# Fitting a minibinder to the helices of an HNH nuclease domain protein

A tyrosine on one of the target's helices lies in the midst of the site, where two helices of the starting binder meet it. The target is an HNH nuclease domain-containing protein from Bacillaceae, and its partner is a 93-residue minibinder.

Target sequence: MENQTKKCTKCNEVKPLDAFNKHSKNKDGYRSYCRECQNNYDHQYRKDNADRLAEYNATPKRRADQALHRAQSKRRQVESKLGITIADDLQSYHIAMIQSSDDECIYCRKELDPSTVTIDHVITFAQGGTNEYKNLLPCCGGCNASKGNRPIMEFLADKCDEYSTKQVIFRLAQRRGIEYDEMYELLNTPELTDE

Starting binder: MDIEERFRKKSNKLAERFAEFLREDGFEIDEELVKEMADLIFEKQISLLDKYKDLKLSPEERYEEVQPVTVPEALEKVLEKIKEKAKEEEKKK

Predicted complex (target, then binder):
């Protein structure tokens, strides 16, 4: 009578079946890796992903405070470089609302989670935008980077569909307490610096 | 499911998320305050839905677009109530 054994596909050692965790989806009911190899993989995964896992596990308050700090640092950097004062009303709860209320990038509608959402200054500081709640929208890192310092209507025309374009204009208008068409006109008005 | 029922559920969920935020920040938030915050969010959002119906967006899309205004307003009102309660408790001592 042969011993009940299985070859681990990771280390290639033949081991007793009781060295493998059960796995109902495999033909023999056991995992392909022995328990030792599986434990080493799990340990290495946690080590390789430690920064990502820590950020994902951060509390809503901590995430909001960190994002606020980044926004304030960006504001101060631009103020110093350009010699200007940028209007600022941000508080931690403004950021927490954006991070917690939206499941999708406003531009590409990619699904977001608390660890991946970024906060976009829709009208950039370079173009006269502010560090105020009314100028912030949630987006993915890819769209934030792709937009950079581009005028919002140019970016929308280049990268966004009609639905996302309407969403951006609608949110900005609502936050300013003005009509959609009025906001549309404001966003299409050349900046004084573009003369 | 009825549009109001869906929006009530979303408003309740948002209120729970912000209650967690406030509790981690050290505030005492009981279930009555959570319900009040949810009611403020829901009432404000419903009042704004008709304003934007001409944008050819679904009610859900409009709901999501107004919440960035309604949630901060509701949160500020709840924070004011918490401050008022704290002042009253201190005077009683």
């Amino acid at each position: 009578m042969e011993n009940q054994t299985k070859k681990c596909t990771k280390c290639n050692e033949v081991k007793p079946l009781d060295a493998f965790n059960k796995h109902s989806k495999n033909k023999d009911g056991y995992r392909s890796y022995c328990r030792e190899c599986q434990n080493n993989y799990d340990h290495q995964y946690r080590k390789d992903n430690a920064d990502r896992l820590a950020e994902y596990n951060a509390t809503p308050k901590r995430r909001a405070d960190q994002a606020l700090h980044r926004a304030q640092s960006k504001r101060r950097q631009v103020e110093s470089k350009l010699g200007i004062t940028i209007a600022d009303d941000l508080q931690s709860y403004h950021i927490a609302m954006i991070q917690s209320s939206d499941d999708e990038c406003i531009y590409c509608r990619k699904e977001l989670d608390p660890s991946t959402v970024t906060i976009d200054h829709v009208i950039t500081f370079a173009q006269g935008g502010t560090n105020e709640y009314k100028n912030l929208l949630p987006c993915c890192g890819g769209c934030n980077a792709s937009k950079g310092n581009r005028p919002i209507m140019e970016f929308l025309a280049d990268k966004c569909d009609e639905y996302s374009t309407k969403q951006v204009i609608f949110r900005l208008a609502q936050r300013r307490g003005i009509e959609y068409d009025e906001m549309y006109e404001l966003l299409n008005t050349p900046e004084l610096t573009d003369e | 499911m009825d549009i109001e029922e869906r929006f009530r559920k979303k408003s309740n969920k948002l209120a729970e998320r912000f209650a967690e935020f406030l509790r981690e920040d050290g505030f005492e938030i009981d279930e009555e305050l959570v319900k009040e915050m949810a009611d403020l969010i829901f009432e404000k959002q419903i009042s704004l839905l008709d304003k934007y119906k001409d944008l050819k967006l679904s009610p859900e899309e409009r709901y999501e677009e107004v919440q960035p205004v309604t949630v901060p307003e509701a949160l500020e009102k709840v924070l004011e109530k918490i401050k008022e309660k704290a002042k009253e408790e201190e005077k009683k001592k």

Every structure and outcome here is a computed prediction, and none comes from experiment.

## The first helix and the loops

When R17K is applied to the starting design, predicted binding stays about the same. Binder Arg17 hydrogen-bonds to the backbone of target Ser100, whereas lysine only grazes that residue. Binder Glu24 also lets go of target Thr59, so neither contact looks essential. The starting design stays.

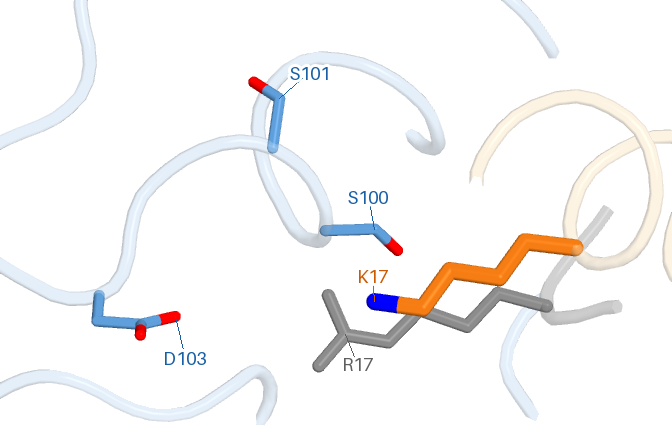
R17K beside target Ser100, Ser101 and Asp103, with the old side chain gray, the new one orange and target residues blue. Throughout, dashed lines are the polar contacts of just the one model drawn; a bond that most other predictions lack is treated as absent in the text.

If the binder undergoes L48M/E76W, the complex should form about as readily, and the pair is not kept. Binder position 48 loses a faint contact with target Gln174. Binder Trp76 still leans on target Tyr93 without the glutamate's hydrogen bond, suggesting that bond is replaceable.

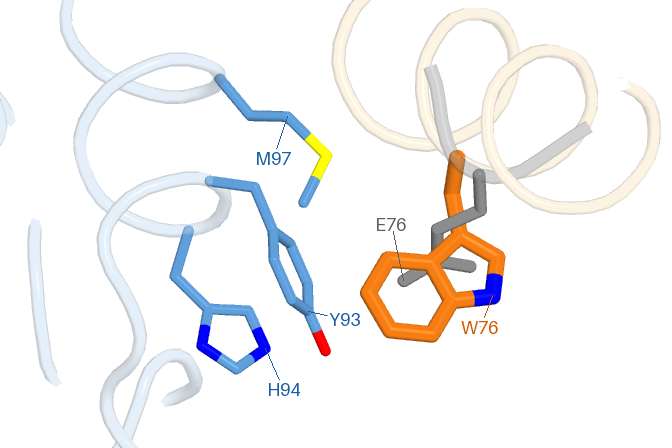
E76W near target Tyr93, His94 and Met97, with the old binder laid onto the new pose.

The next step is R17A/E24K/E61R/V66L, and predicted binding suffers. The replaced side chains include the hydrogen-bond partners of target Ser100, Thr59 and Tyr163. The variant cannot be placed reliably, and no single mutation can be blamed.

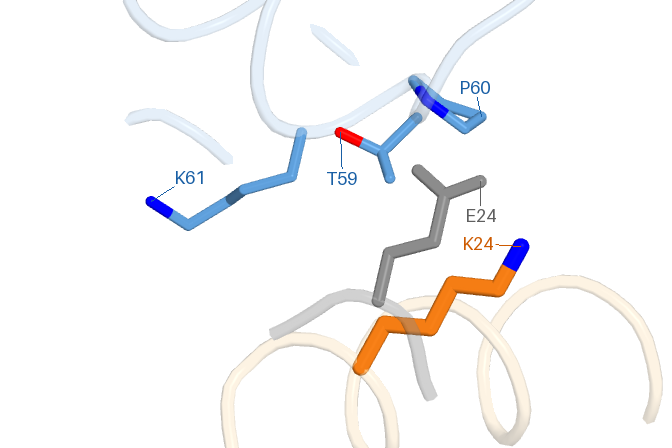
E24K beside target Thr59, Pro60 and Lys61.

Think of F18V/Q67Y/V69Q/V71F as a predicted downgrade, again without a trustworthy pose. Originally, binder Phe18 and Val71 share target Met97, while binder Gln67 and Val69 meet target Ser101 and Gln174, respectively. Disturbed packing around the methionine is one possible cause.

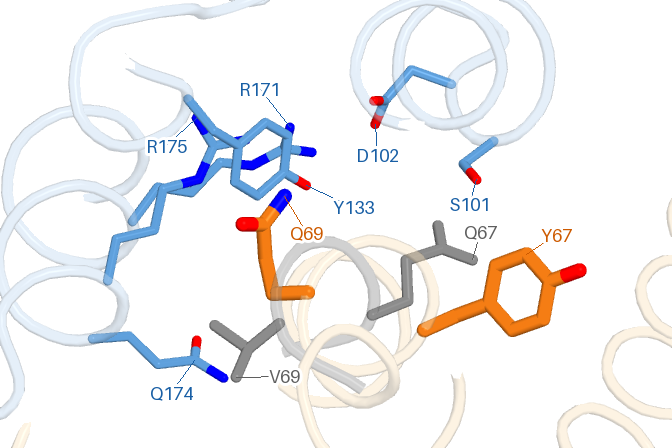
V69Q and Q67Y laid onto the earlier pose, near target Ser101, Tyr133, Arg171 and Gln174.

Binding after E24I alone is predicted to deteriorate, and the pose becomes uncertain. Isoleucine cannot reproduce the hydrogen bond from binder Glu24 to target Thr59. Yet R17K loses that bond harmlessly, so the contacts do not fully explain this result.

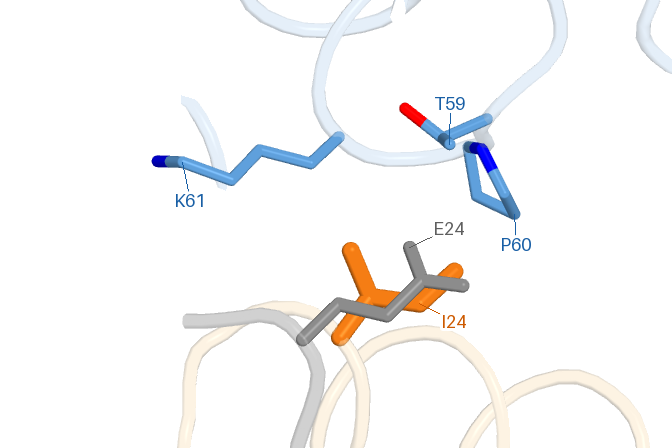
E24I beside target Thr59, Pro60 and Lys61.

If F18V is introduced alone, the computed verdict is impairment, with no settled pose. The ring of binder Phe18 covers target Ala96 and Met97, and valine probably cannot fill the same hydrophobic space. This mutation could account for the earlier loss with F18V/Q67Y/V69Q/V71F.

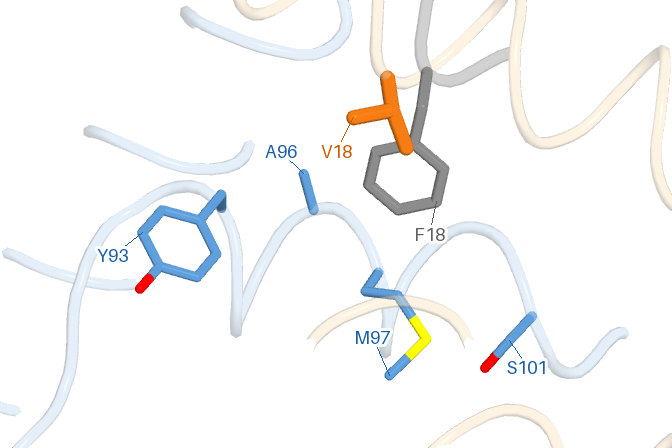
F18V facing target Tyr93, Ala96, Met97 and Ser101.

When V66N is applied, binding should persist essentially unchanged. Binder Val66, in a loop, rests against target Gln174, while asparagine finds no lasting partner. That contact apparently contributes little.

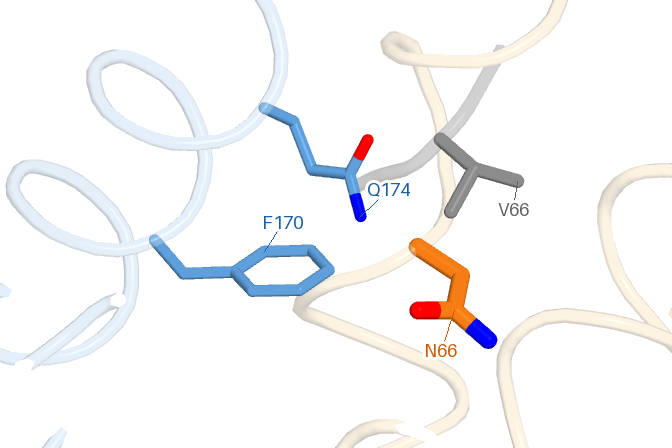
V66N near target Phe170 and Gln174.

If the binder undergoes F18W/E24D/E64R/L75K, the complex is expected to form less readily, and its geometry is unresolved. Binder Glu64 has no stable contact to lose, but tryptophan may crowd the site of binder Phe18, aspartate shortens the reach toward target Thr59, and lysine puts a charge where leucine meets target Tyr93. Any of these could contribute. The starting sequence is still the best design so far.

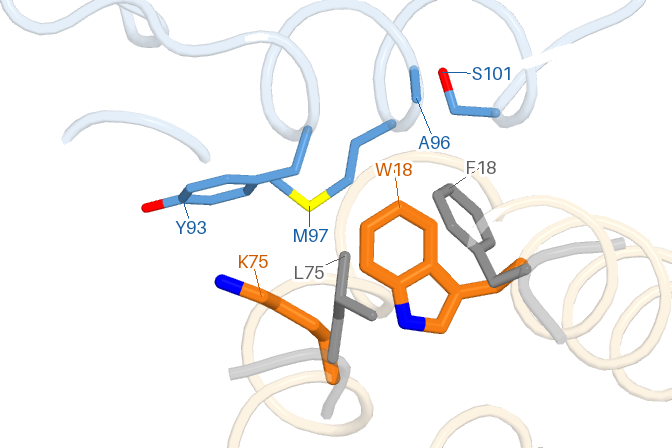
F18W and L75K around target Tyr93, Ala96, Met97 and Ser101.

## Around target Phe170, Met97 and Tyr93

The binder is changed by Y52R/L79Y, and what follows is a large predicted enhancement. Binder Arg52 keeps the old tyrosine's contact with target Phe170 but leaves target Gln174. Binder Tyr79 reaches target Tyr93, which leucine does not steadily touch. The pose shifts, bringing binder Leu57 against target Lys166 and Phe170. Added aromatic packing is a plausible explanation, though the two mutations are not separated. This becomes the best design so far.

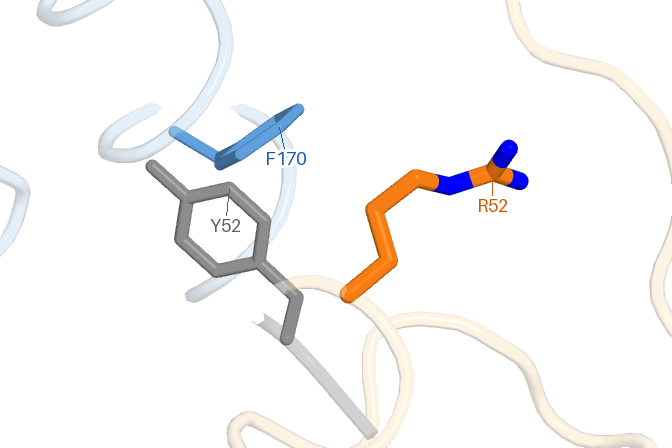
Y52R against target Phe170, with the old binder laid onto the new pose.

Think of P72M as a severe downgrade in modelled binding. Binder Pro72 touches target Met97, and methionine keeps that contact while adding target Tyr133. However, the pose moves, breaking the salt bridge from binder Lys51 to target Glu179 and separating binder Leu55 and Leu57 from target Lys166. Proline's rigidity at the start of the fourth helix may matter more than extra surface.

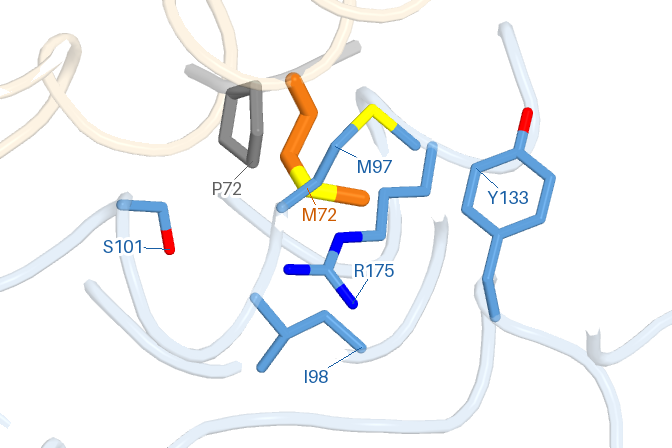
P72M among target Met97, Ile98, Ser101, Tyr133 and Arg175.

Binding after F21Y/E76H is predicted to deteriorate sharply. Binder Tyr21 gives up target Pro60 but gains hydrogen bonds to target Ser92 and the Tyr93 backbone. Binder His76 also bonds to target Tyr93, which the glutamate by now only brushes. Elsewhere, binder Pro72 leaves target Met97 and binder Pro59 leaves target Tyr163. These mixed changes do not clearly explain so large a loss.

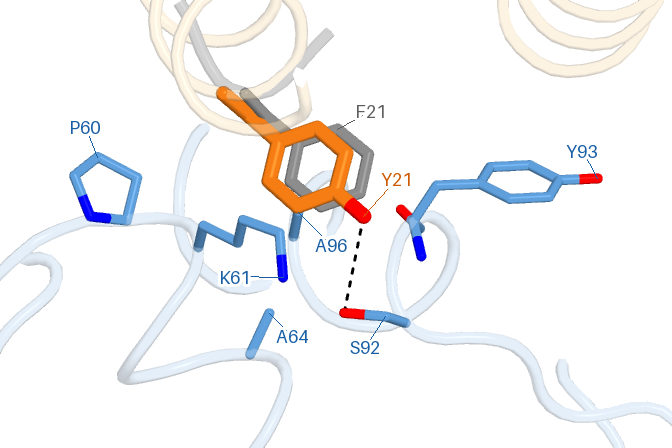
F21Y, made with E76H, among target Pro60, Lys61, Ala64, Ser92, Tyr93 and Ala96.

If L14I/F21Y/V71G/K77A is introduced, the predicted verdict is improvement, and all four mutations are carried forward. Here binder Tyr21 bonds to the backbone of target Tyr93 while retaining target Pro60. Binder Ile14 keeps target Ser101 but loses Ser100. Binder Gly71 just skims target Ser101, and position 77 stays out of contact. Since F21Y appears in both steps, its companions evidently decide the difference, which casts suspicion on E76H.

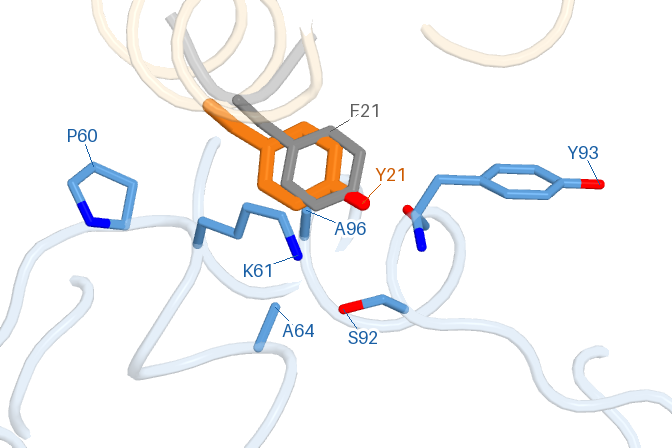
F21Y, made with L14I/V71G/K77A, among target Pro60, Lys61, Ala64, Ser92, Tyr93 and Ala96.

## The flanks near target Thr59 and Tyr180

When V69I is applied, binding should hold about level. Binder Val69 only lightly touches target Arg171 in this pose, and isoleucine makes no consistent contact, so the extra carbon seems to buy nothing. Valine stays.

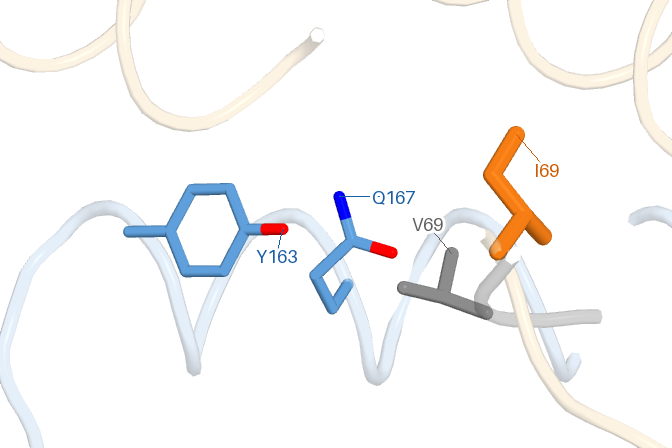
V69I with target Tyr163 and Gln167.

If the binder undergoes Y21I/E24A/E64D/E76A, the complex should form far less readily, and no dependable pose emerges. The step removes the ring lying between target Pro60 and Tyr93, deletes hydrogen bonds to target Thr59 and Tyr133, and shortens the side chain against target Tyr163. Losing the ring is a likely cost, but it is not tested alone.

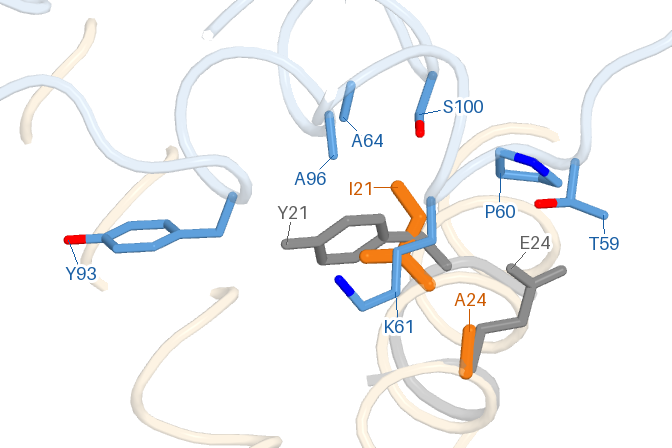
Y21I and E24A laid onto the earlier pose, near target Thr59, Pro60, Lys61, Tyr93 and Ala96.

The binder is changed by R52N, predicted binding strengthens, and the mutation is kept. Like arginine, binder Asn52 lies against target Phe170, but it also meets target Glu179 and hydrogen-bonds to the backbone of target Tyr180. The short amide may let the second helix settle closer. The pose shifts too, and binder Lys10 gains a hydrogen bond to the backbone of target Ser101.

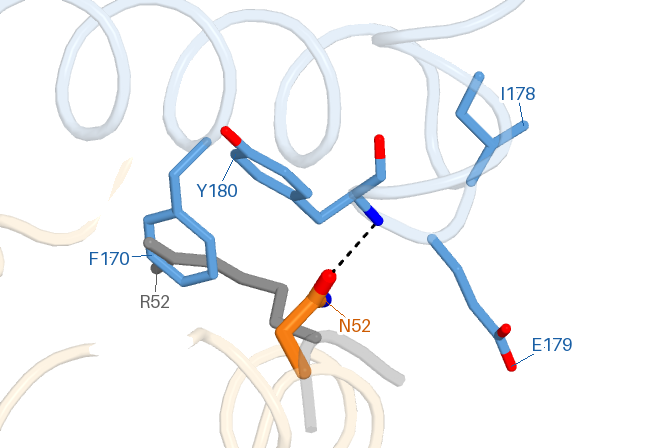
R52N near target Phe170, Ile178, Glu179 and Tyr180, with the old binder laid onto the new pose.

## The whole interface

The best design overall carries L14I/F21Y/Y52N/V71G/K77A/L79Y. Its interface is modelled with confidence, and it is predicted to bind far better than the start.

Final binder: MDIEERFRKKSNKIAERFAEYLREDGFEIDEELVKEMADLIFEKQISLLDKNKDLKLSPEERYEEVQPVTGPEALEAVYEKIKEKAKEEEKKK

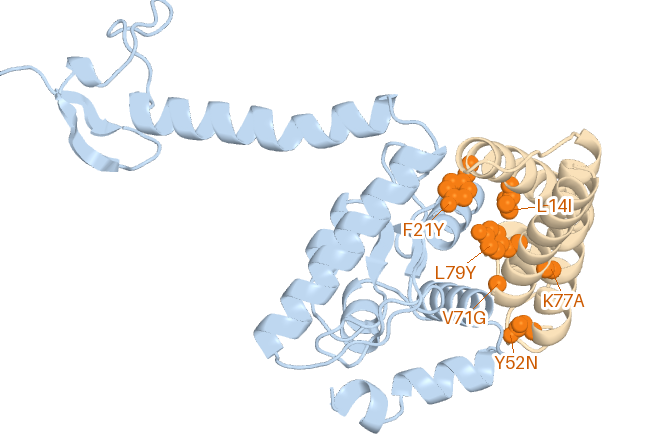
The final complex, with the target pale blue, the binder pale orange and side chains that differ from the start as orange spheres.

The predictions favor a hydrophobic, largely aromatic cluster around target Tyr93, Ala96 and Met97, supplied by binder Phe18, Tyr21, Leu75 and Tyr79. Of these, only Phe18 is tested in isolation. They also favor glutamate at binder position 24 beside target Thr59 and Lys61, proline at 72, and asparagine at 52, where it can reach the backbone of target Tyr180.

Binder positions 17, 66 and 69 tolerate the single mutations tried. The changes to avoid are shrinking Phe18, making Glu24 hydrophobic, swapping Pro72 for methionine, and stripping the ring at 21 together with the interface glutamates. New local contacts can accompany much weaker predicted binding, so each mutation is best judged across the whole interface.